Interviewer: How does an antibody grip a surface where greasy leucines and aromatic rings sit among charged side chains and polar loops? That is the problem posed by this DUF306 domain-containing protein from Cohaesibacter celericrescens.

The target sequence is: MKLTFAACLLASNFVSGTSQAQSLPPEQIKSILKLTKANWVAYRNYNGQQLVYFTHLESWKCGLTTVQYGLNDQPLNNNWPLAKCDEKQPNQVTKERPYLAFPLGHVKSIKLKLTFIDQTDSEIVEFKAP

The starting Fv, with its heavy (HC) and light (LC) variable domains, is: VH: QVQLQQSGPGLVKPSGTLSLTCAVSGASITSGDIWSWVRQSPGRGLEWIGGIYSTGFAFYSPSLKSRVTMSVDQPKNQFSLHLTSVTAADTAVYYCARRDGFIQYWGQGTLVTVSS VL: DIQLTQSPSSLSVSVGDRVTITCRASQAIGDLLAWYQQKPGKAPKLLLYAAGFLESGVPSRFSGSGSGTDFTLTISSLQPEDFATYYCQHYNIYLFFGGGTKVEIK

Predicted complex (target, then binder):
Amino acid sequence: MKLTFAACLLASNFVSGTSQAQSLPPEQIKSILKLTKANWVAYRNYNGQQLVYFTHLESWKCGLTTVQYGLNDQPLNNNWPLAKCDEKQPNQVTKERPYLAFPLGHVKSIKLKLTFIDQTDSEIVEFKAP
Amino acid sequence: QVQLQQSGPGLVKPSGTLSLTCAVSGASITSGDIWSWVRQSPGRGLEWIGGIYSTGFAFYSPSLKSRVTMSVDQPKNQFSLHLTSVTAADTAVYYCARRDGFIQYWGQGTLVTVSS
Amino acid sequence: DIQLTQSPSSLSVSVGDRVTITCRASQAIGDLLAWYQQKPGKAPKLLLYAAGFLESGVPSRFSGSGSGTDFTLTISSLQPEDFATYYCQHYNIYLFFGGGTKVEIK
């Protein structure tokens, strides 16, 4: 990076952002997902239902092979059916309903484990309902 | 309370570089949010410029990507925008923003005028 | 590239009127749509997200509906503080904004 342009950036200890016209390398997606654990699940009460959203995981599906989950301390016996990765729009959420629906108050917690494209697993993360 | 405070010059000469900084208080820059810039002009309305994660991964609007860079300064809890080769068409109010999907927090806005 | 078309571009209305603003997406976006209110000289303010969920502190006279491509924002009984410009926005990793709807006093 040239000194005149980089002087604004180098005053800060940080790498300039990279262009994002392409699908990310799998290791960068893993890094983003580890940074954004709090966003793997979102709870919402809507229209008399409890909704459990996986929108963030759908945005990063091109770095994942599986999403396993267990409700209310049940084993991780369920898979969230990730949409197919589309290399032309890798971050587009294409599912019309990127959520599970339950009666109000049904889900007290959900535990997730992600499997990345490199066949490694995330830690198990628990998301307690508000 | 989360606050986004913008700073930077409001007047830039044509062909120059627009540079703005957004200071974050009440939250850590490493919170996993996308630290974003949006601009607004009478002719084009609200226009997304780009966003950056604290890891340094950035994504930019296709129309601007050849002229834009963003950066994160983790020690200062700040993020910045640089737009090169500006013209009168880049005159706008620039907002920084914090989001993970939709924008919850906006900066106060900085009018940047590109004028000779 | 996703385009959002808001209708109408402006409205002249009276206090107490029911106001309906539409937003149409060029392709299906599920429920990933937010609505913002902006007053002159101020940053936009989030009103609704996920098509119809009210942000904390937003009055219940605001409501939203839709999924797929067709969305509406409704103000059931317009108040004096509701004269503003309203924007829809699709949110993903990229952000896409509608052109805005200016709600003015008649």

Designer: Every structure and effect on binding here is a prediction, presumably a reasonable guess, and none is measured. Numbering runs sequentially along each chain. Binder residues carry HC or LC, and the rest are the target's.

Interviewer: What happens with HC Gly32 to His plus HC Ser54 to Phe?

Designer: The mutant is predicted to bind much worse. Both small residues graze the target helix at Leu35, and with their replacements no reliable pose emerges. Crowding by either ring is plausible.

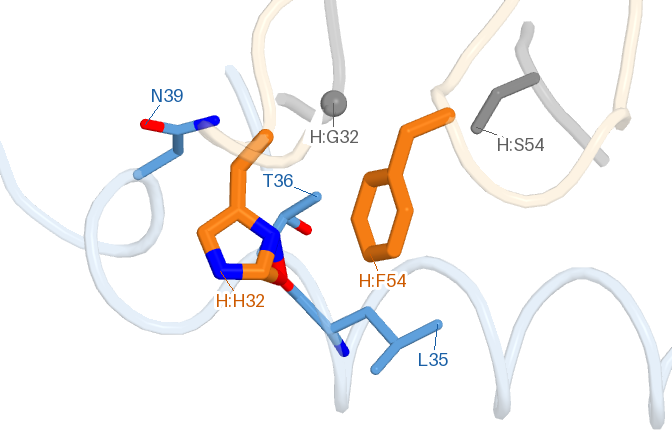
HC Gly32 to His and HC Ser54 to Phe, with old side chains gray, new ones orange, and target Leu35, Thr36 and Asn39 blue. Only one of the repeated predictions is pictured each time, with dashes for its possible hydrogen bonds; a bond that most other predictions lack is treated as absent in the text.

Interviewer: And HC Tyr53 to Ile with HC Phe57 to Trp?

Designer: The modelled interaction gets far weaker. HC Tyr53 lies against Ile32, Leu35 and Thr36, while HC Phe57 covers Leu24 and Ile32. The mutant cannot be placed confidently, suggesting that this largely hydrophobic patch needs a matching shape.

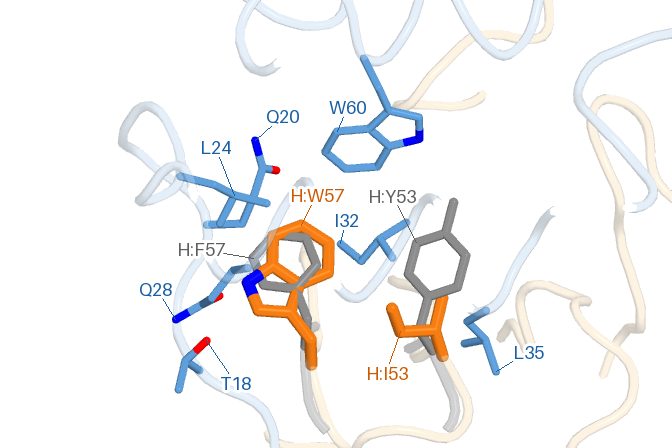
HC Tyr53 to Ile and HC Phe57 to Trp, overlaid on the earlier pose near target Leu24, Ile32 and Leu35.

Interviewer: What about HC Phe57 to Tyr with LC Gly30 to Ser?

Designer: That is predicted to stabilize the complex, and it becomes the working design. In a shifted pose, HC Tyr57 keeps Ile32 and trades Leu24 for Gln28. Where glycine only brushed Glu96, LC Ser30 hydrogen-bonds to the backbone of Lys95 and Glu96. Either new hydroxyl could help by suiting polar neighbours.

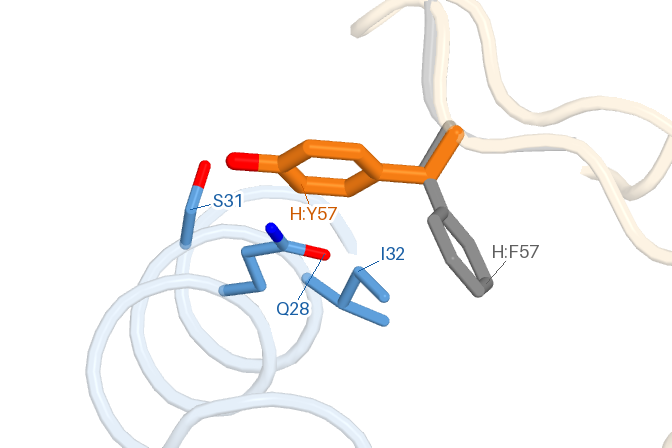
HC Phe57 to Tyr beside target Gln28, Ser31 and Ile32, with the old binder overlaid on the new pose.

Interviewer: How does LC Ile29 to His fare?

Designer: Predicted binding is much worse. The isoleucine hardly touches Gln92, yet the mutant has no dependable pose. Contacts don't explain this; perhaps isoleucine supports the CDR-L1 loop.

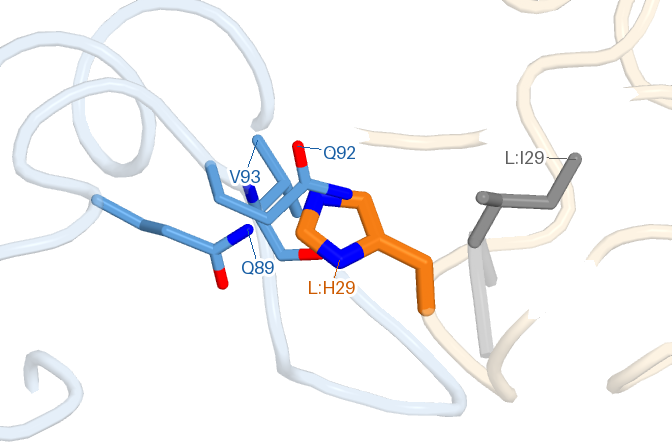
LC Ile29 to His, overlaid on the earlier pose near target Gln89, Gln92 and Val93.

Interviewer: And HC Tyr57 to Arg?

Designer: It is predicted to destabilize the complex severely. The tyrosine rests on Gln28 and Ile32, whereas arginine leaves the pose uncertain. A flexible, charged chain probably substitutes poorly for that flat ring.

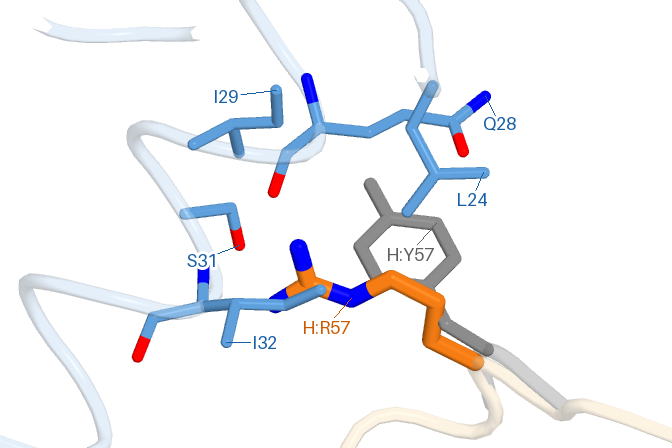
HC Tyr57 to Arg, overlaid on the earlier pose near target Leu24, Gln28 and Ile32.

Interviewer: What follows from LC Leu32 to Gln with LC Gly52 to Val?

Designer: The modelled interaction gets far stronger, so both changes are kept. LC Val52 packs against Tyr46, which glycine scarcely reached, and LC Gln32 retains Val93 but releases Thr55. As the pose shifts, LC Asp31 exchanges its hydrogen bond to target Tyr53 for contact with Pro98. Covering Tyr46 with a small hydrophobic group may help, but neither change appears alone.

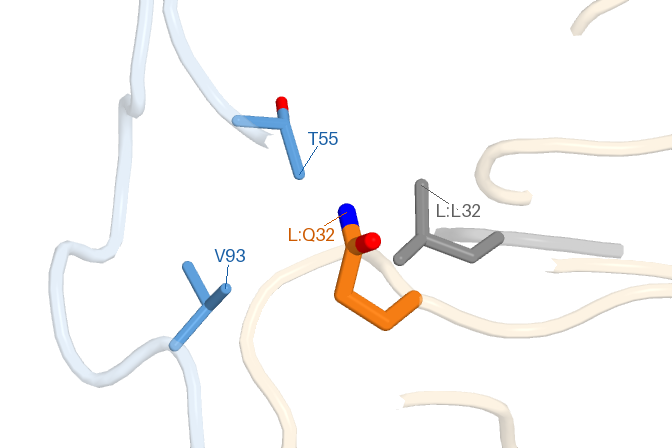
LC Leu32 to Gln beside target Thr55 and Val93.

Interviewer: What about HC Gly32 to Pro with HC Tyr57 to His?

Designer: This mutant is predicted to bind far worse. Proline adds packing on Leu35 and Thr36, and histidine meets Gln28 and Ile32, where the working design's tyrosine now meets Leu24 and Ile32. The binder moves, and despite other gains, HC Tyr53 loses Trp60, LC Asp31 loses Pro98 and LC Gln32 loses Val93. Those losses may dominate.

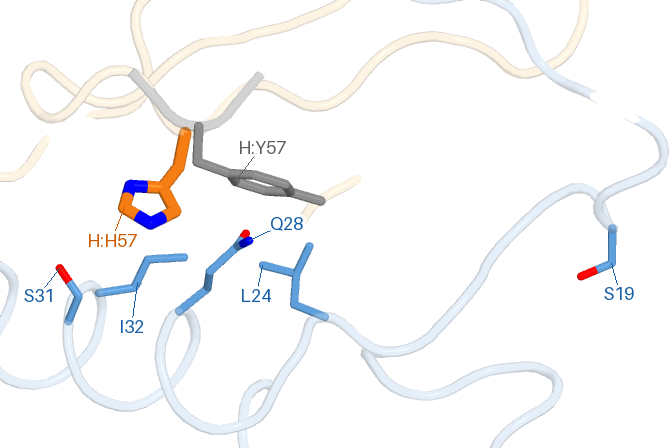
HC Tyr57 to His near target Leu24, Gln28 and Ile32.

Interviewer: And LC Asp31 to Phe?

Designer: The modelled interaction weakens sharply. Aspartate sits against Pro98, but phenylalanine merely skims Glu96. The altered pose also separates LC Ser30 from Val93 and breaks the hydrogen bond from LC His90 to Gln92. The ring is probably too bulky here.

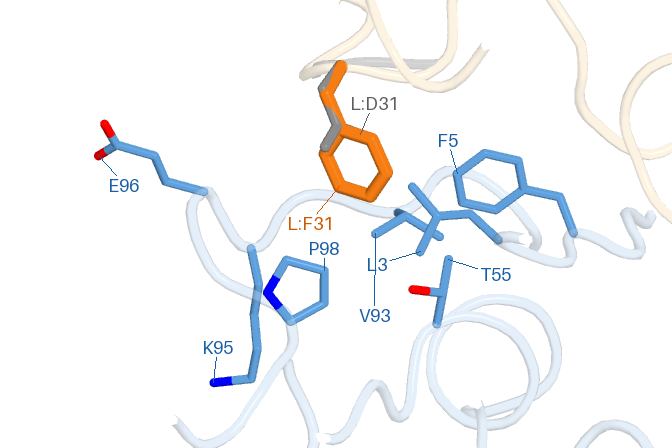
LC Asp31 to Phe near target Val93, Glu96 and Pro98, with the old binder overlaid on the new pose.

Interviewer: How about LC Ile29 to Asn with LC His90 to Ala?

Designer: The pair is predicted to destabilize the complex greatly. LC position 29 stays marginal to the interface, while alanine cannot make histidine's hydrogen bond to Gln92. The pose shifts, and LC Asn92 loses its bond to that glutamine too. New backbone-mediated bonds, LC Ala28 to Gln92 and LC Ser30 to Val93, apparently don't compensate.

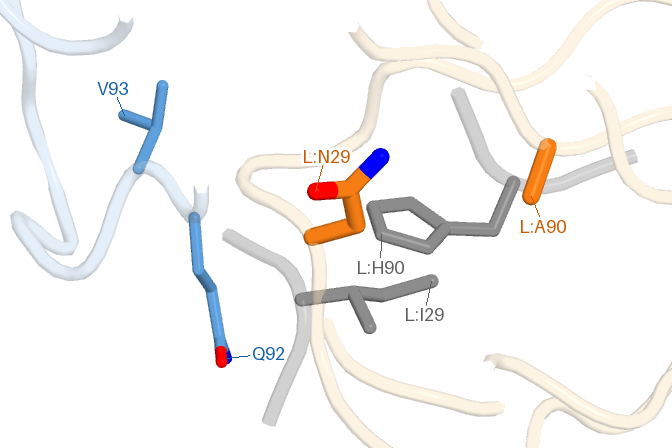
LC Ile29 to Asn and LC His90 to Ala beside target Gln92 and Val93.

Interviewer: And HC Ser54 to Ile with LC Phe53 to Glu?

Designer: Much worse binding is predicted. Isoleucine gains packing on Leu35, and glutamate forms a salt bridge with Arg44. But the phenylalanine spanned target Arg44, Tyr46 and Tyr53, and glutamate keeps only the arginine. Contacts with Trp60, Val93 and Pro98 also go as the pose moves. A charge pair may be poor payment for broad aromatic packing.

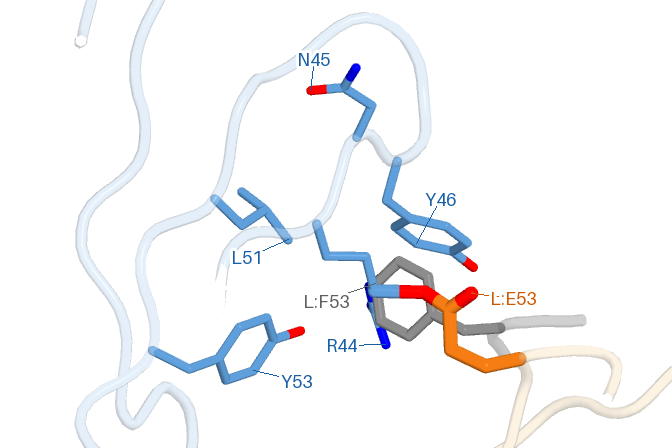
LC Phe53 to Glu among target Arg44, Tyr46 and Tyr53.

Interviewer: What does HC Phe102 to Trp do?

Designer: The mutant is predicted to bind better and becomes the working design. Phenylalanine makes no consistent target contact, while the larger indole just reaches Arg44 in an adjusted pose. So light a touch doesn't fully explain the gain.

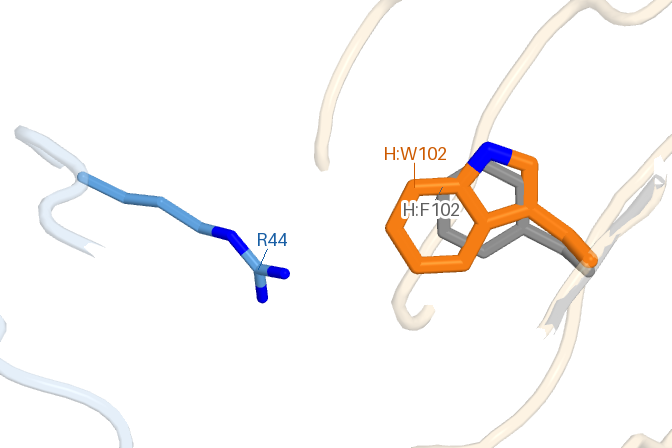
HC Phe102 to Trp near target Arg44.

Interviewer: And LC Asp31 to Tyr with LC Tyr49 to Lys?

Designer: The modelled interaction becomes much weaker, with no trustworthy pose. Beforehand, LC Asp31 lightly touches target Tyr53 and Pro98, and the framework's LC Tyr49 leans on Arg44. Lysine could repel that arginine, or a ring at LC position 31 could again be too large.

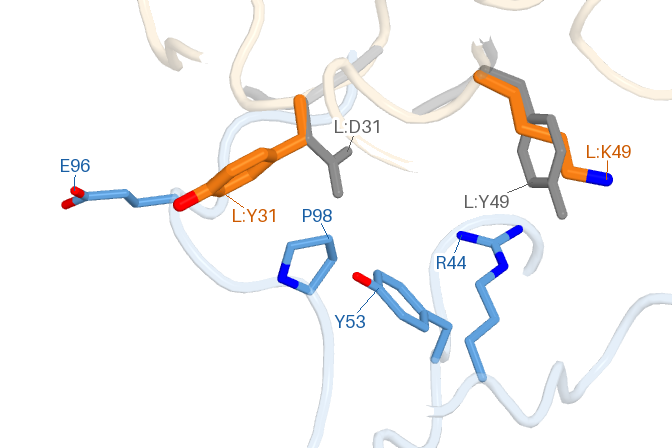
LC Asp31 to Tyr and LC Tyr49 to Lys, overlaid on the earlier pose near target Arg44, Tyr53 and Pro98.

Interviewer: What about HC Ile34 to Tyr with LC Tyr94 to Gly?

Designer: Predicted binding is about the same, so neither is kept. Neither position steadily contacts the target before or after. HC Trp102 gains packing on target Ala42, Arg44 and Tyr53, without evident net benefit.

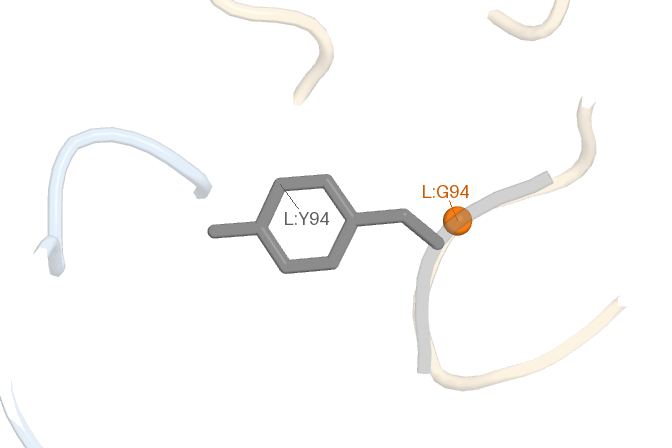
LC Tyr94 to Gly, with no target residue close enough to draw.

Interviewer: And HC Thr30 to Ser with LC Ile93 to Val?

Designer: The modelled interaction is essentially unchanged, and the working design stays. Each side chain sheds a carbon, yet serine still grazes Leu35 and valine still meets Trp60 and Asn91. HC Tyr57 loses Leu24 at little apparent cost.

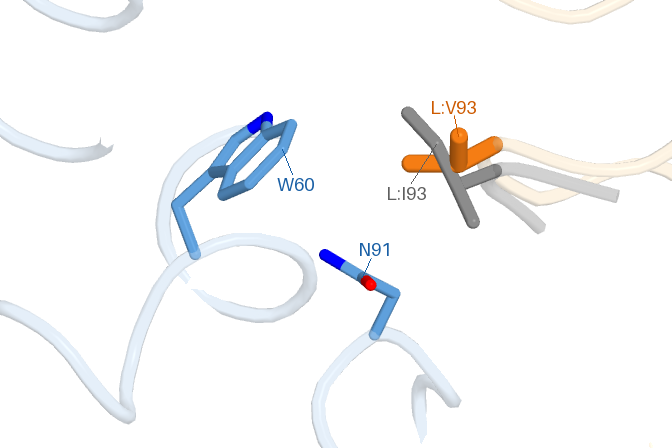
LC Ile93 to Val beside target Trp60 and Asn91.

Interviewer: How does HC Gly56 to Leu with LC Phe53 to Ala fare?

Designer: It is predicted to destabilize the complex strongly, leaving no convincing pose. Alanine removes the ring that covers target Arg44, Tyr46 and Tyr53, a likely cause. HC Gly56 has no steady contact, but leucine there might distort its loop.

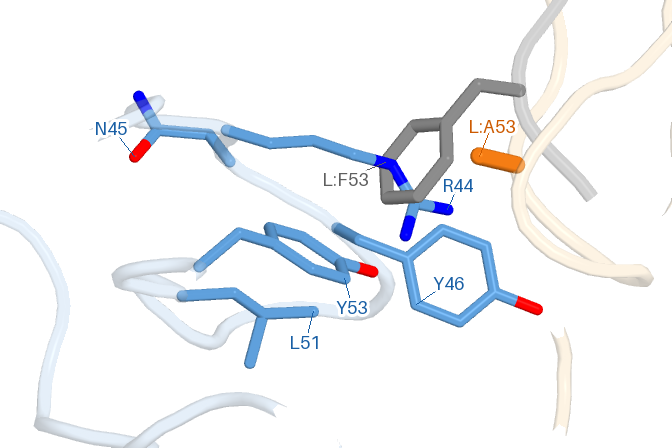
LC Phe53 to Ala among target Arg44, Tyr46 and Tyr53.

Interviewer: Which design comes out best overall?

Designer: The one with HC Tyr57, HC Trp102, LC Ser30, LC Gln32 and LC Val52. It is predicted to bind far better than the start, with a confidently modelled interface.

Its sequence is: VH: QVQLQQSGPGLVKPSGTLSLTCAVSGASITSGDIWSWVRQSPGRGLEWIGGIYSTGYAFYSPSLKSRVTMSVDQPKNQFSLHLTSVTAADTAVYYCARRDGWIQYWGQGTLVTVSS VL: DIQLTQSPSSLSVSVGDRVTITCRASQAISDQLAWYQQKPGKAPKLLLYAAVFLESGVPSRFSGSGSGTDFTLTISSLQPEDFATYYCQHYNIYLFFGGGTKVEIK

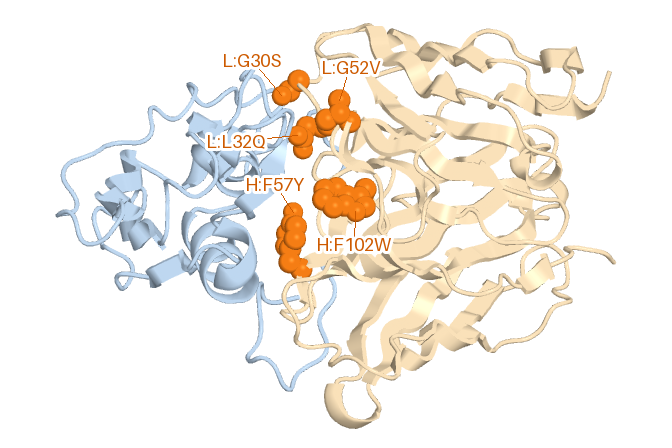
The whole final complex, with the target pale blue, the binder pale orange and side chains that differ from the start as orange spheres.

Interviewer: So what does this target want from a binder?

Designer: The predictions favor aromatic cover on two patches. HC Tyr53 lies on Ile32, Leu35 and Trp60, with HC Tyr57 on Leu24 and Gln28. LC Phe53 spans target Arg44, Tyr46 and Tyr53, flanked by LC Tyr49 and the compact LC Val52, with tryptophan preferred to phenylalanine at nearby HC position 102.

Along the target's polar loop, they favor hydrogen-bonding side chains: LC Gln27 to Gln89, LC His90 and LC Asn92 to Gln92, and LC Ser30 to the Lys95 backbone. Isoleucine or valine serves at LC position 93.

They disfavor arginine at HC position 57, histidine at LC position 29 and large rings at LC position 31. Paired changes warn, less certainly, against removing the interface aromatics or adding bulk at HC positions 32 and 54, even when a new contact appears.